Biochemist: The target is a bacterial acyltransferase: MRLGARVAIDDDCLLCARGAKSVGDFSIGDDSLVARATILITKDGVLSIGNDCSIGSQCYLGSSGGLELGDHVLIASQCYLGGGRYRTERNGTPIRHQPVYSRGPVRVGNDVWLGAGARVMDGVSIGDGAVIGAGSVVTKDVAPLAIMAGVPARQVDER

The starting minibinder has 65 residues: MLVVVVDEDGNEHEVDLDKVSDDLAEVDENGTKSYTFEDGDVTLSFIKLGDNEYKIKLVYADSRF

A model of the two together, with the target as the first chain:
């Protein structure tokens, strides 16, 4: 785990680096902040947060296939990024006993704002300068500078 | 778990969270050990929850928190 200069991590943050193979595979860049009770987990792949990011309180940033944030990312409180998926086959097996799979890494570019309670599904890429409205559920890639809102999220404007 | 923390001067400090002395630990009413490591203006506090799994607090003298 590598923590950059002037990184601050507030109370009750959970950091789990089980998926990290080296110090650089779980990293937080310079001047970045992690607010109270946020969970940062890599189970498989890289978890990286760039420079000058602000991660709100009570967030979940889980790496099932990789989670990468660029620089100047603003994540408000109670966001959820990454995770995994269960198979839901009608084969007589309860869903909780069906395999977990990933649709790939989550990638967030530079200068992105995630509003409070935003959800970003595994395998999504968010382009530089995008804005995700509060409570939105992002299930597909987001173009640079797009302003997204809703469940599922749709582009509603452009910066 | 090996943690590298960078100070204000750009110097790297390595801490193995599994090797911090128990003399630096506080024990709560449930037997939970809480560790504090200080080096220069950096304060790292942690609780080990499992393999490579920790509650971590990191502050600087000029912390924004």
């Amino acid at each position: 785990m590598r923590l950059g200069a002037r990184v601050a991590i507030d109370d009750d943050c959970l950091l789990c680096a089980r998926g990290a193979k080296s110090v650089g595979d779980f990293s937080i860049g310079d001047d970045s902040l992690v607010a109270r009770a946020t969970i940062l987990i890599t189970k498989d792949g890289v978890l990286s947060i760039g420079n000058d990011c602000s991660i709100g309180s009570q967030c979940y940033l889980g790496s099932s296939g990789g989670l990468e944030l660029g620089d100047h990312v603003l994540i408000a409180s109670q966001c959820y990024l990454g995770g995994g998926r269960y198979r839901t086959e009608r084969n007589g097996t309860p869903i909780r006993h069906q395999p977990v799979y990933s649709r790939g890494p989550v990638r967030v570019g530079n200068d992105v704002w995630l509003g409070a309670g935003a959800r970003v599904m595994d395998g999504v890429s968010i382009g530089d300068g995008a804005v995700i409205g509060a409570g939105s559920v992002v299930t597909k890639d987001v173009a640079p500078l797009a302003i997204m809102a809703g469940v599922p999220a749709r582009q509603v404007d452009e910066r | 778990m090996l943690v590298v923390v960078v100070d204000e001067d750009g110097n790297e400090h390595e801490v193995d969270l599994d090797k911090v002395s128990d003399d630096l630990a506080e024990v709560d009413e449930n037997g939970t050990k809480s560790y504090t490591f200080e080096d220069g203006d950096v304060t790292l506090s942690f609780i080990k929850l499992g393999d490579n799994e920790y509650k971590i607090k990191l502050v600087y003298a000029d912390s924004r928190f």

Where do they meet?

Structural biologist: Mainly along the target's N-terminal strands and loops. Binder strand 1 makes backbone hydrogen bonds to target M1 and L3, and strand 6 to target I9, C13 and L15. All structures and binding effects here are computed predictions, not measurements.

Biochemist: Binder E12, on strand 2, forms a salt bridge with target R2. How does E12D fare against the start?

Structural biologist: About equally in the prediction, so the start stays. The shorter aspartate still reaches target R2, which probably explains the tie.

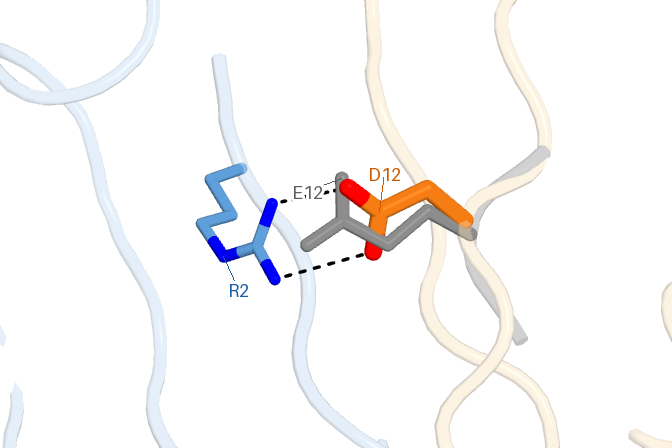
E12D beside target R2, with the old side chain gray, the new one orange and target residues blue. Dashes in these pictures mark polar contacts in a single prediction; the text counts only contacts that most of the models share.

Biochemist: In the binder's loops, M1 touches target M1, while N52 touches target A17 and R18 and bonds to A17's backbone. Could M1K with N52F weaken the interaction?

Structural biologist: Yes, predicted binding is far weaker. No reliable pose emerges, and I cannot separate the two mutations.

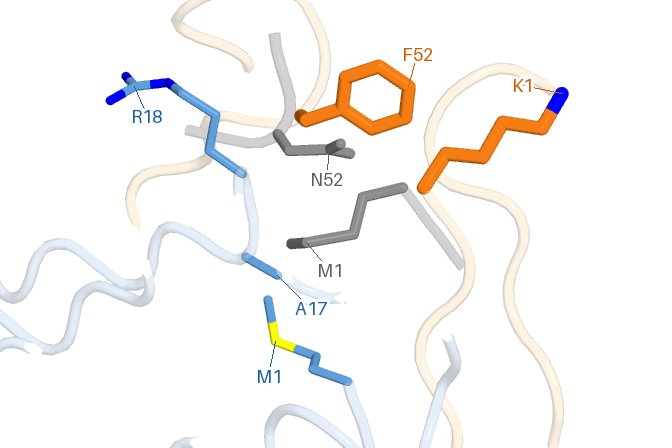
M1K and N52F with target M1, A17 and R18.

Biochemist: Binder D7, on strand 1, grazes target A5. Does D7L, combined with E12D at the bridge to target R2, bring stronger binding?

Structural biologist: Yes, much stronger in the model, making this the best design so far. The bridge persists, binder L7 has no stable contact, and binder Y60 loses a hydrogen bond to target G4. Since E12D alone is neutral, D7L seems responsible, but the contacts don't explain why.

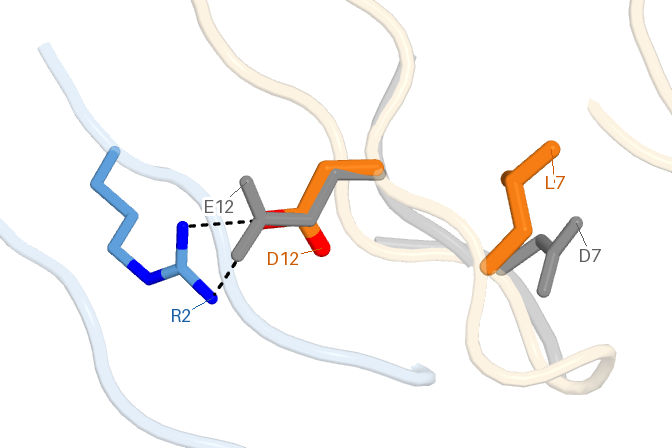
D7L and E12D with target R2.

Biochemist: Binder K57, on strand 6, lies against target D11 in a salt bridge. Does K57R disrupt association?

Structural biologist: Yes, the prediction is far worse, with no trustworthy pose. The charge is unchanged, so arginine's larger, flat tip may fit poorly.

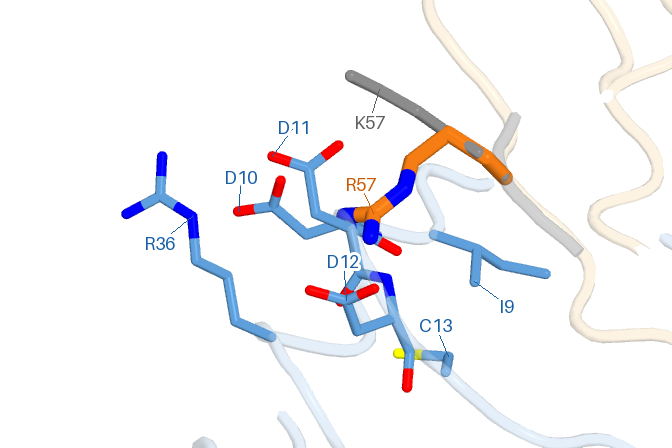
K57R laid onto the earlier design's pose, with target I9 through C13 and R36.

Biochemist: Binder L2 bonds to target M1's backbone and touches V23. Binder E53, on strand 6, touches target L14 and C16 and pairs with R18. The binder's terminal F65 rests on target A8, D10 and L33 through A35. Is binding enhanced by L2M, E53V and F65Y?

Structural biologist: No, it is predicted to diminish. M2 keeps leucine's contacts, V53 touches target C16 and R18 without a salt bridge, and Y65 finds no lasting contact. Elsewhere, binder D12 loses its bridge while E8 gains one to target R6. The losses at binder 53 and 65 are both plausible causes.

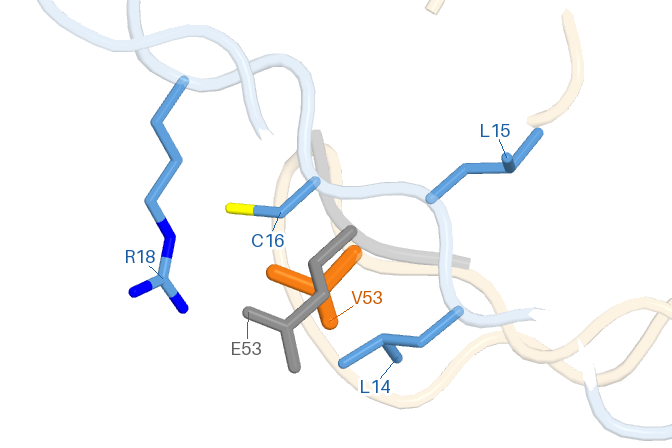
E53V with target L14, L15, C16 and R18.

Biochemist: Binder V6 bonds to target L3's backbone and touches G4 and A5; binder L58 nestles against target L3, V7 and I9. How do V6D and L58W fare, together with M1I beside target M1?

Structural biologist: Far worse than the best design so far, with no dependable predicted pose. A buried charge or an oversized ring could be responsible, but neither is isolated.

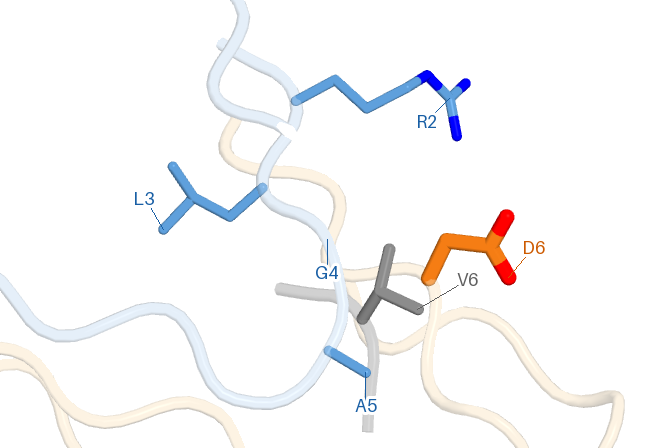
V6D with target R2, L3, G4 and A5.

Biochemist: Could E53K, at the salt bridge to target R18, weaken the interaction?

Structural biologist: Yes, a large loss is predicted, and the binder's placement becomes uncertain. Lysine probably repels the arginine that glutamate attracts.

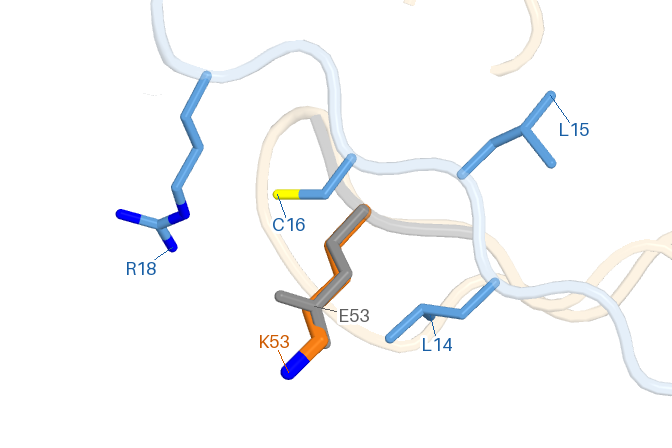
E53K with target L14, L15, C16 and R18.

Biochemist: R64, in the binder's tail, only brushes target L33. Does R64P bring stronger binding?

Structural biologist: Yes, modelled binding strengthens, and the mutation is kept. P64 settles against target L33, and binder L49 gains contact with target L14. Proline offers a nonpolar ring and may also steady the tail.

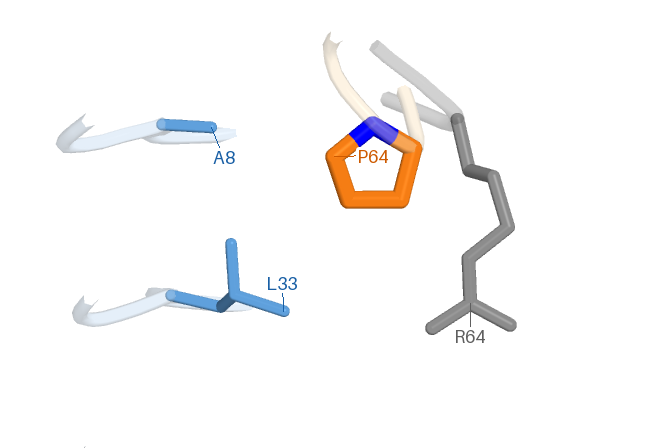
R64P with target A8 and L33.

Biochemist: Binder V4, on strand 1, bonds to the backbone of target M1 and L3 and touches V23; binder D12 pairs with target R2. Do V4T and D12Y disrupt association?

Structural biologist: Yes, severely in the prediction, leaving no credible pose. Threonine adds polarity to a nonpolar contact and tyrosine removes a charge; either could matter.

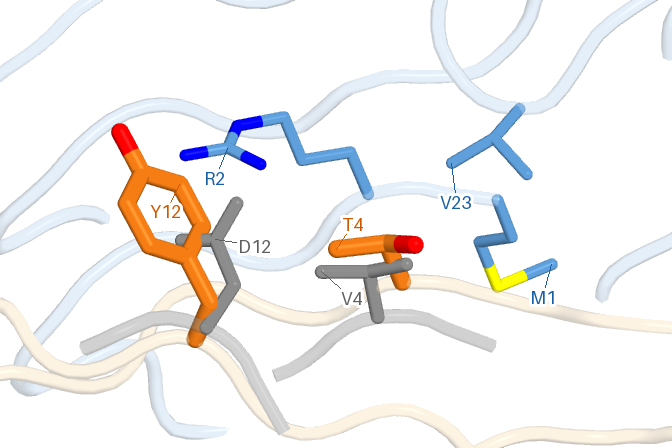
V4T and D12Y laid onto the earlier design's pose, with target M1, R2 and V23.

Biochemist: Binder loop residues E8 and N52 hold target R6 by a salt bridge and A17 by its backbone, respectively. Binder Y60, on strand 6, covers target R6 through A8 and bonds to R6's backbone. Do E8G, N52R and Y60W enhance binding?

Structural biologist: No, computed binding declines. G8 hardly reaches target R6, and W60 touches target A5 and R6 without the hydrogen bond. R52 keeps its backbone bond but meets target R18. Lost polar contacts or neighboring positive charges may be the cost.

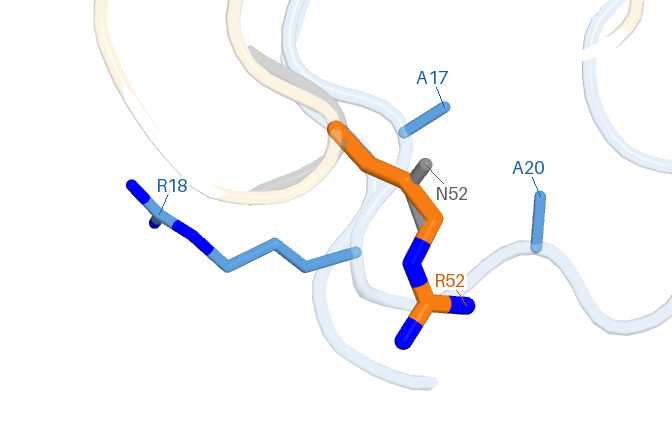
N52R with target A17, R18 and A20.

Biochemist: Binder I56, on strand 6, touches target M1 and L15 and bonds to C13's backbone. How does I56L fare with E8D and N52F, at those same loop positions?

Structural biologist: Worse, by prediction. D8 keeps its bridge, F52 rests on target A17 and R18, and L56 trades target M1 for I9. The backbone bonds survive, and the contacts reveal no clear culprit.

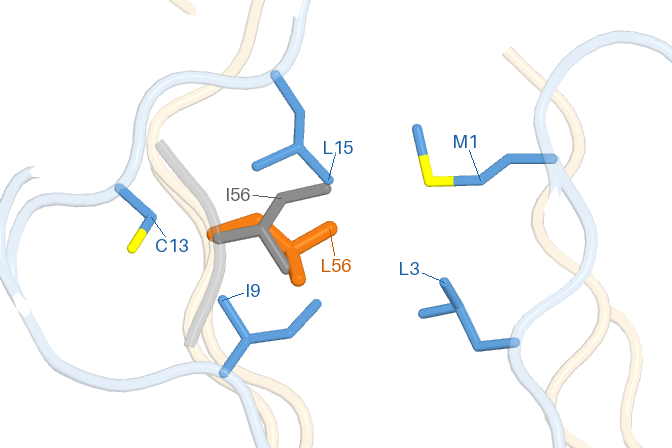
I56L with target M1, L3, I9, C13 and L15.

Biochemist: Could E53Q, opposite target L14, C16 and R18, weaken the interaction?

Structural biologist: Yes, weaker binding is expected. Glutamine still touches target L14 and C16 but loses the salt bridge. Together with the valine and lysine designs, this suggests the negative charge matters.

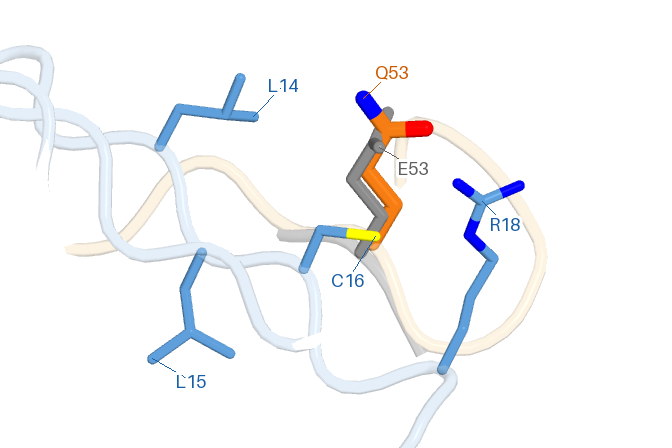
E53Q with target L14, L15, C16 and R18.

Biochemist: Does V4D, replacing the valine against target V23, bring stronger binding?

Structural biologist: No, modelled binding weakens. Aspartate keeps the backbone bonds but touches target R2 instead of V23, probably sacrificing useful hydrophobic contact.

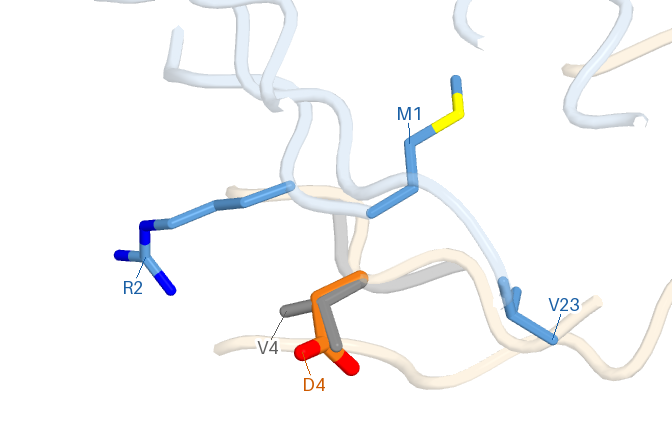
V4D with target M1, R2 and V23.

Biochemist: Binder D39 and F46, on strands 4 and 5, have no consistent target contact. Do D39A and F46W disrupt association?

Structural biologist: No, predicted association is about the same, and the pair is not kept. Neither new residue engages the target, which may explain the tolerance.

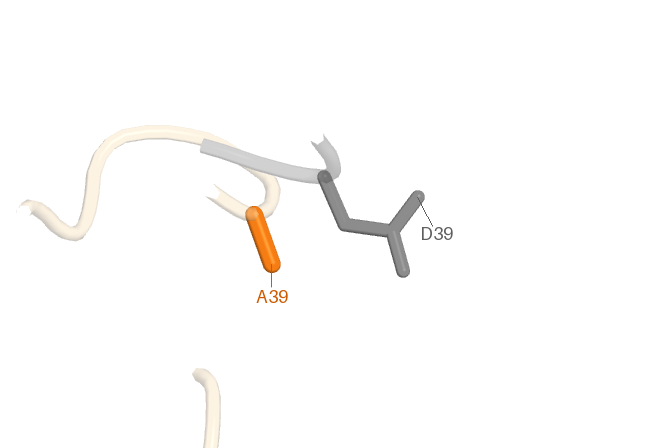
D39A, with the old binder laid onto the new pose and no target residue nearby.

Biochemist: Binder L7 skims target A5, while D39 and strand 5's V42 lack stable contacts. Is binding enhanced by L7D, D39A and V42A?

Structural biologist: Yes, in the model, and all three carry forward. The restored D7 still only skims target A5, and neither alanine engages. Elsewhere, binder M1 gains target L15, binder I56 trades target M1 for I9, and binder E53 loses target C16. The benefit may be indirect, and no single mutation can be credited.

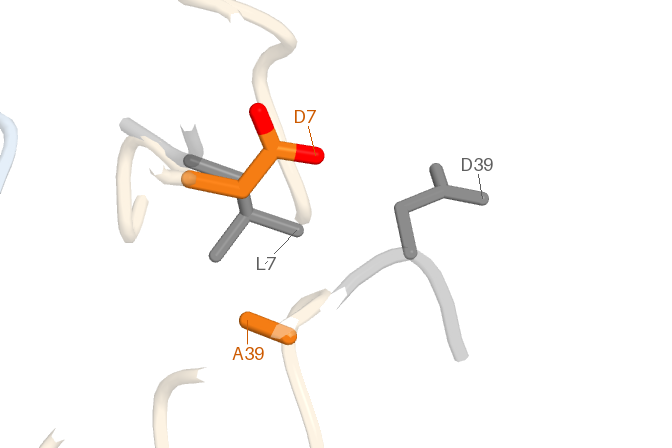
L7D and D39A, with no target residue close enough to draw.

Biochemist: Binder F65 lies across target A8 through D10 and L33 through A35. How does F65K fare?

Structural biologist: Predicted binding is worse than for the best design so far. Lysine makes no sustained contact, probably because this largely nonpolar patch suits a hydrophobic ring.

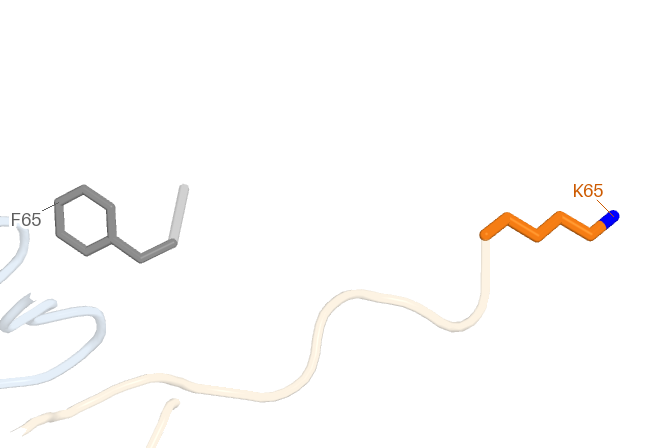
F65K, with the old binder laid onto the new pose and no target residue close enough to draw.

Biochemist: Which design is best overall?

Structural biologist: The one carrying E12D, D39A, V42A and R64P, which has a confident modelled interface and is predicted to bind far better than the start: MLVVVVDEDGNDHEVDLDKVSDDLAEVDENGTKSYTFEAGDATLSFIKLGDNEYKIKLVYADSPF

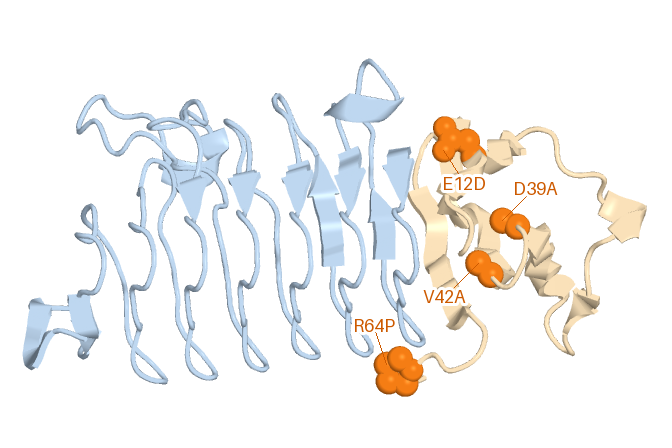
The final complex, with the target pale blue, the binder pale orange and side chains differing from the start as orange spheres.

Biochemist: What does this target want from a binder?

Structural biologist: The predictions favor backbone pairing through binder strands 1 and 6, lined with aliphatic side chains: L2 and V4 against target V23, V6 against target G4 and A5, and I56 and L58 against target L3, V7, I9 and L15. They favor complementary charges, with binder E53 facing target R18, K57 facing target D11, and either acid at binder 12 facing target R2. In the tail, they favor proline at 64 and phenylalanine at 65, beside target L33.

They argue against neutralizing or reversing binder E53, and against arginine at 57, aspartate at 4 or lysine at 65. Aspartate at 6, tryptophan at 58 or 60 and tyrosine at 65 are also suspect, though each appears only alongside other mutations.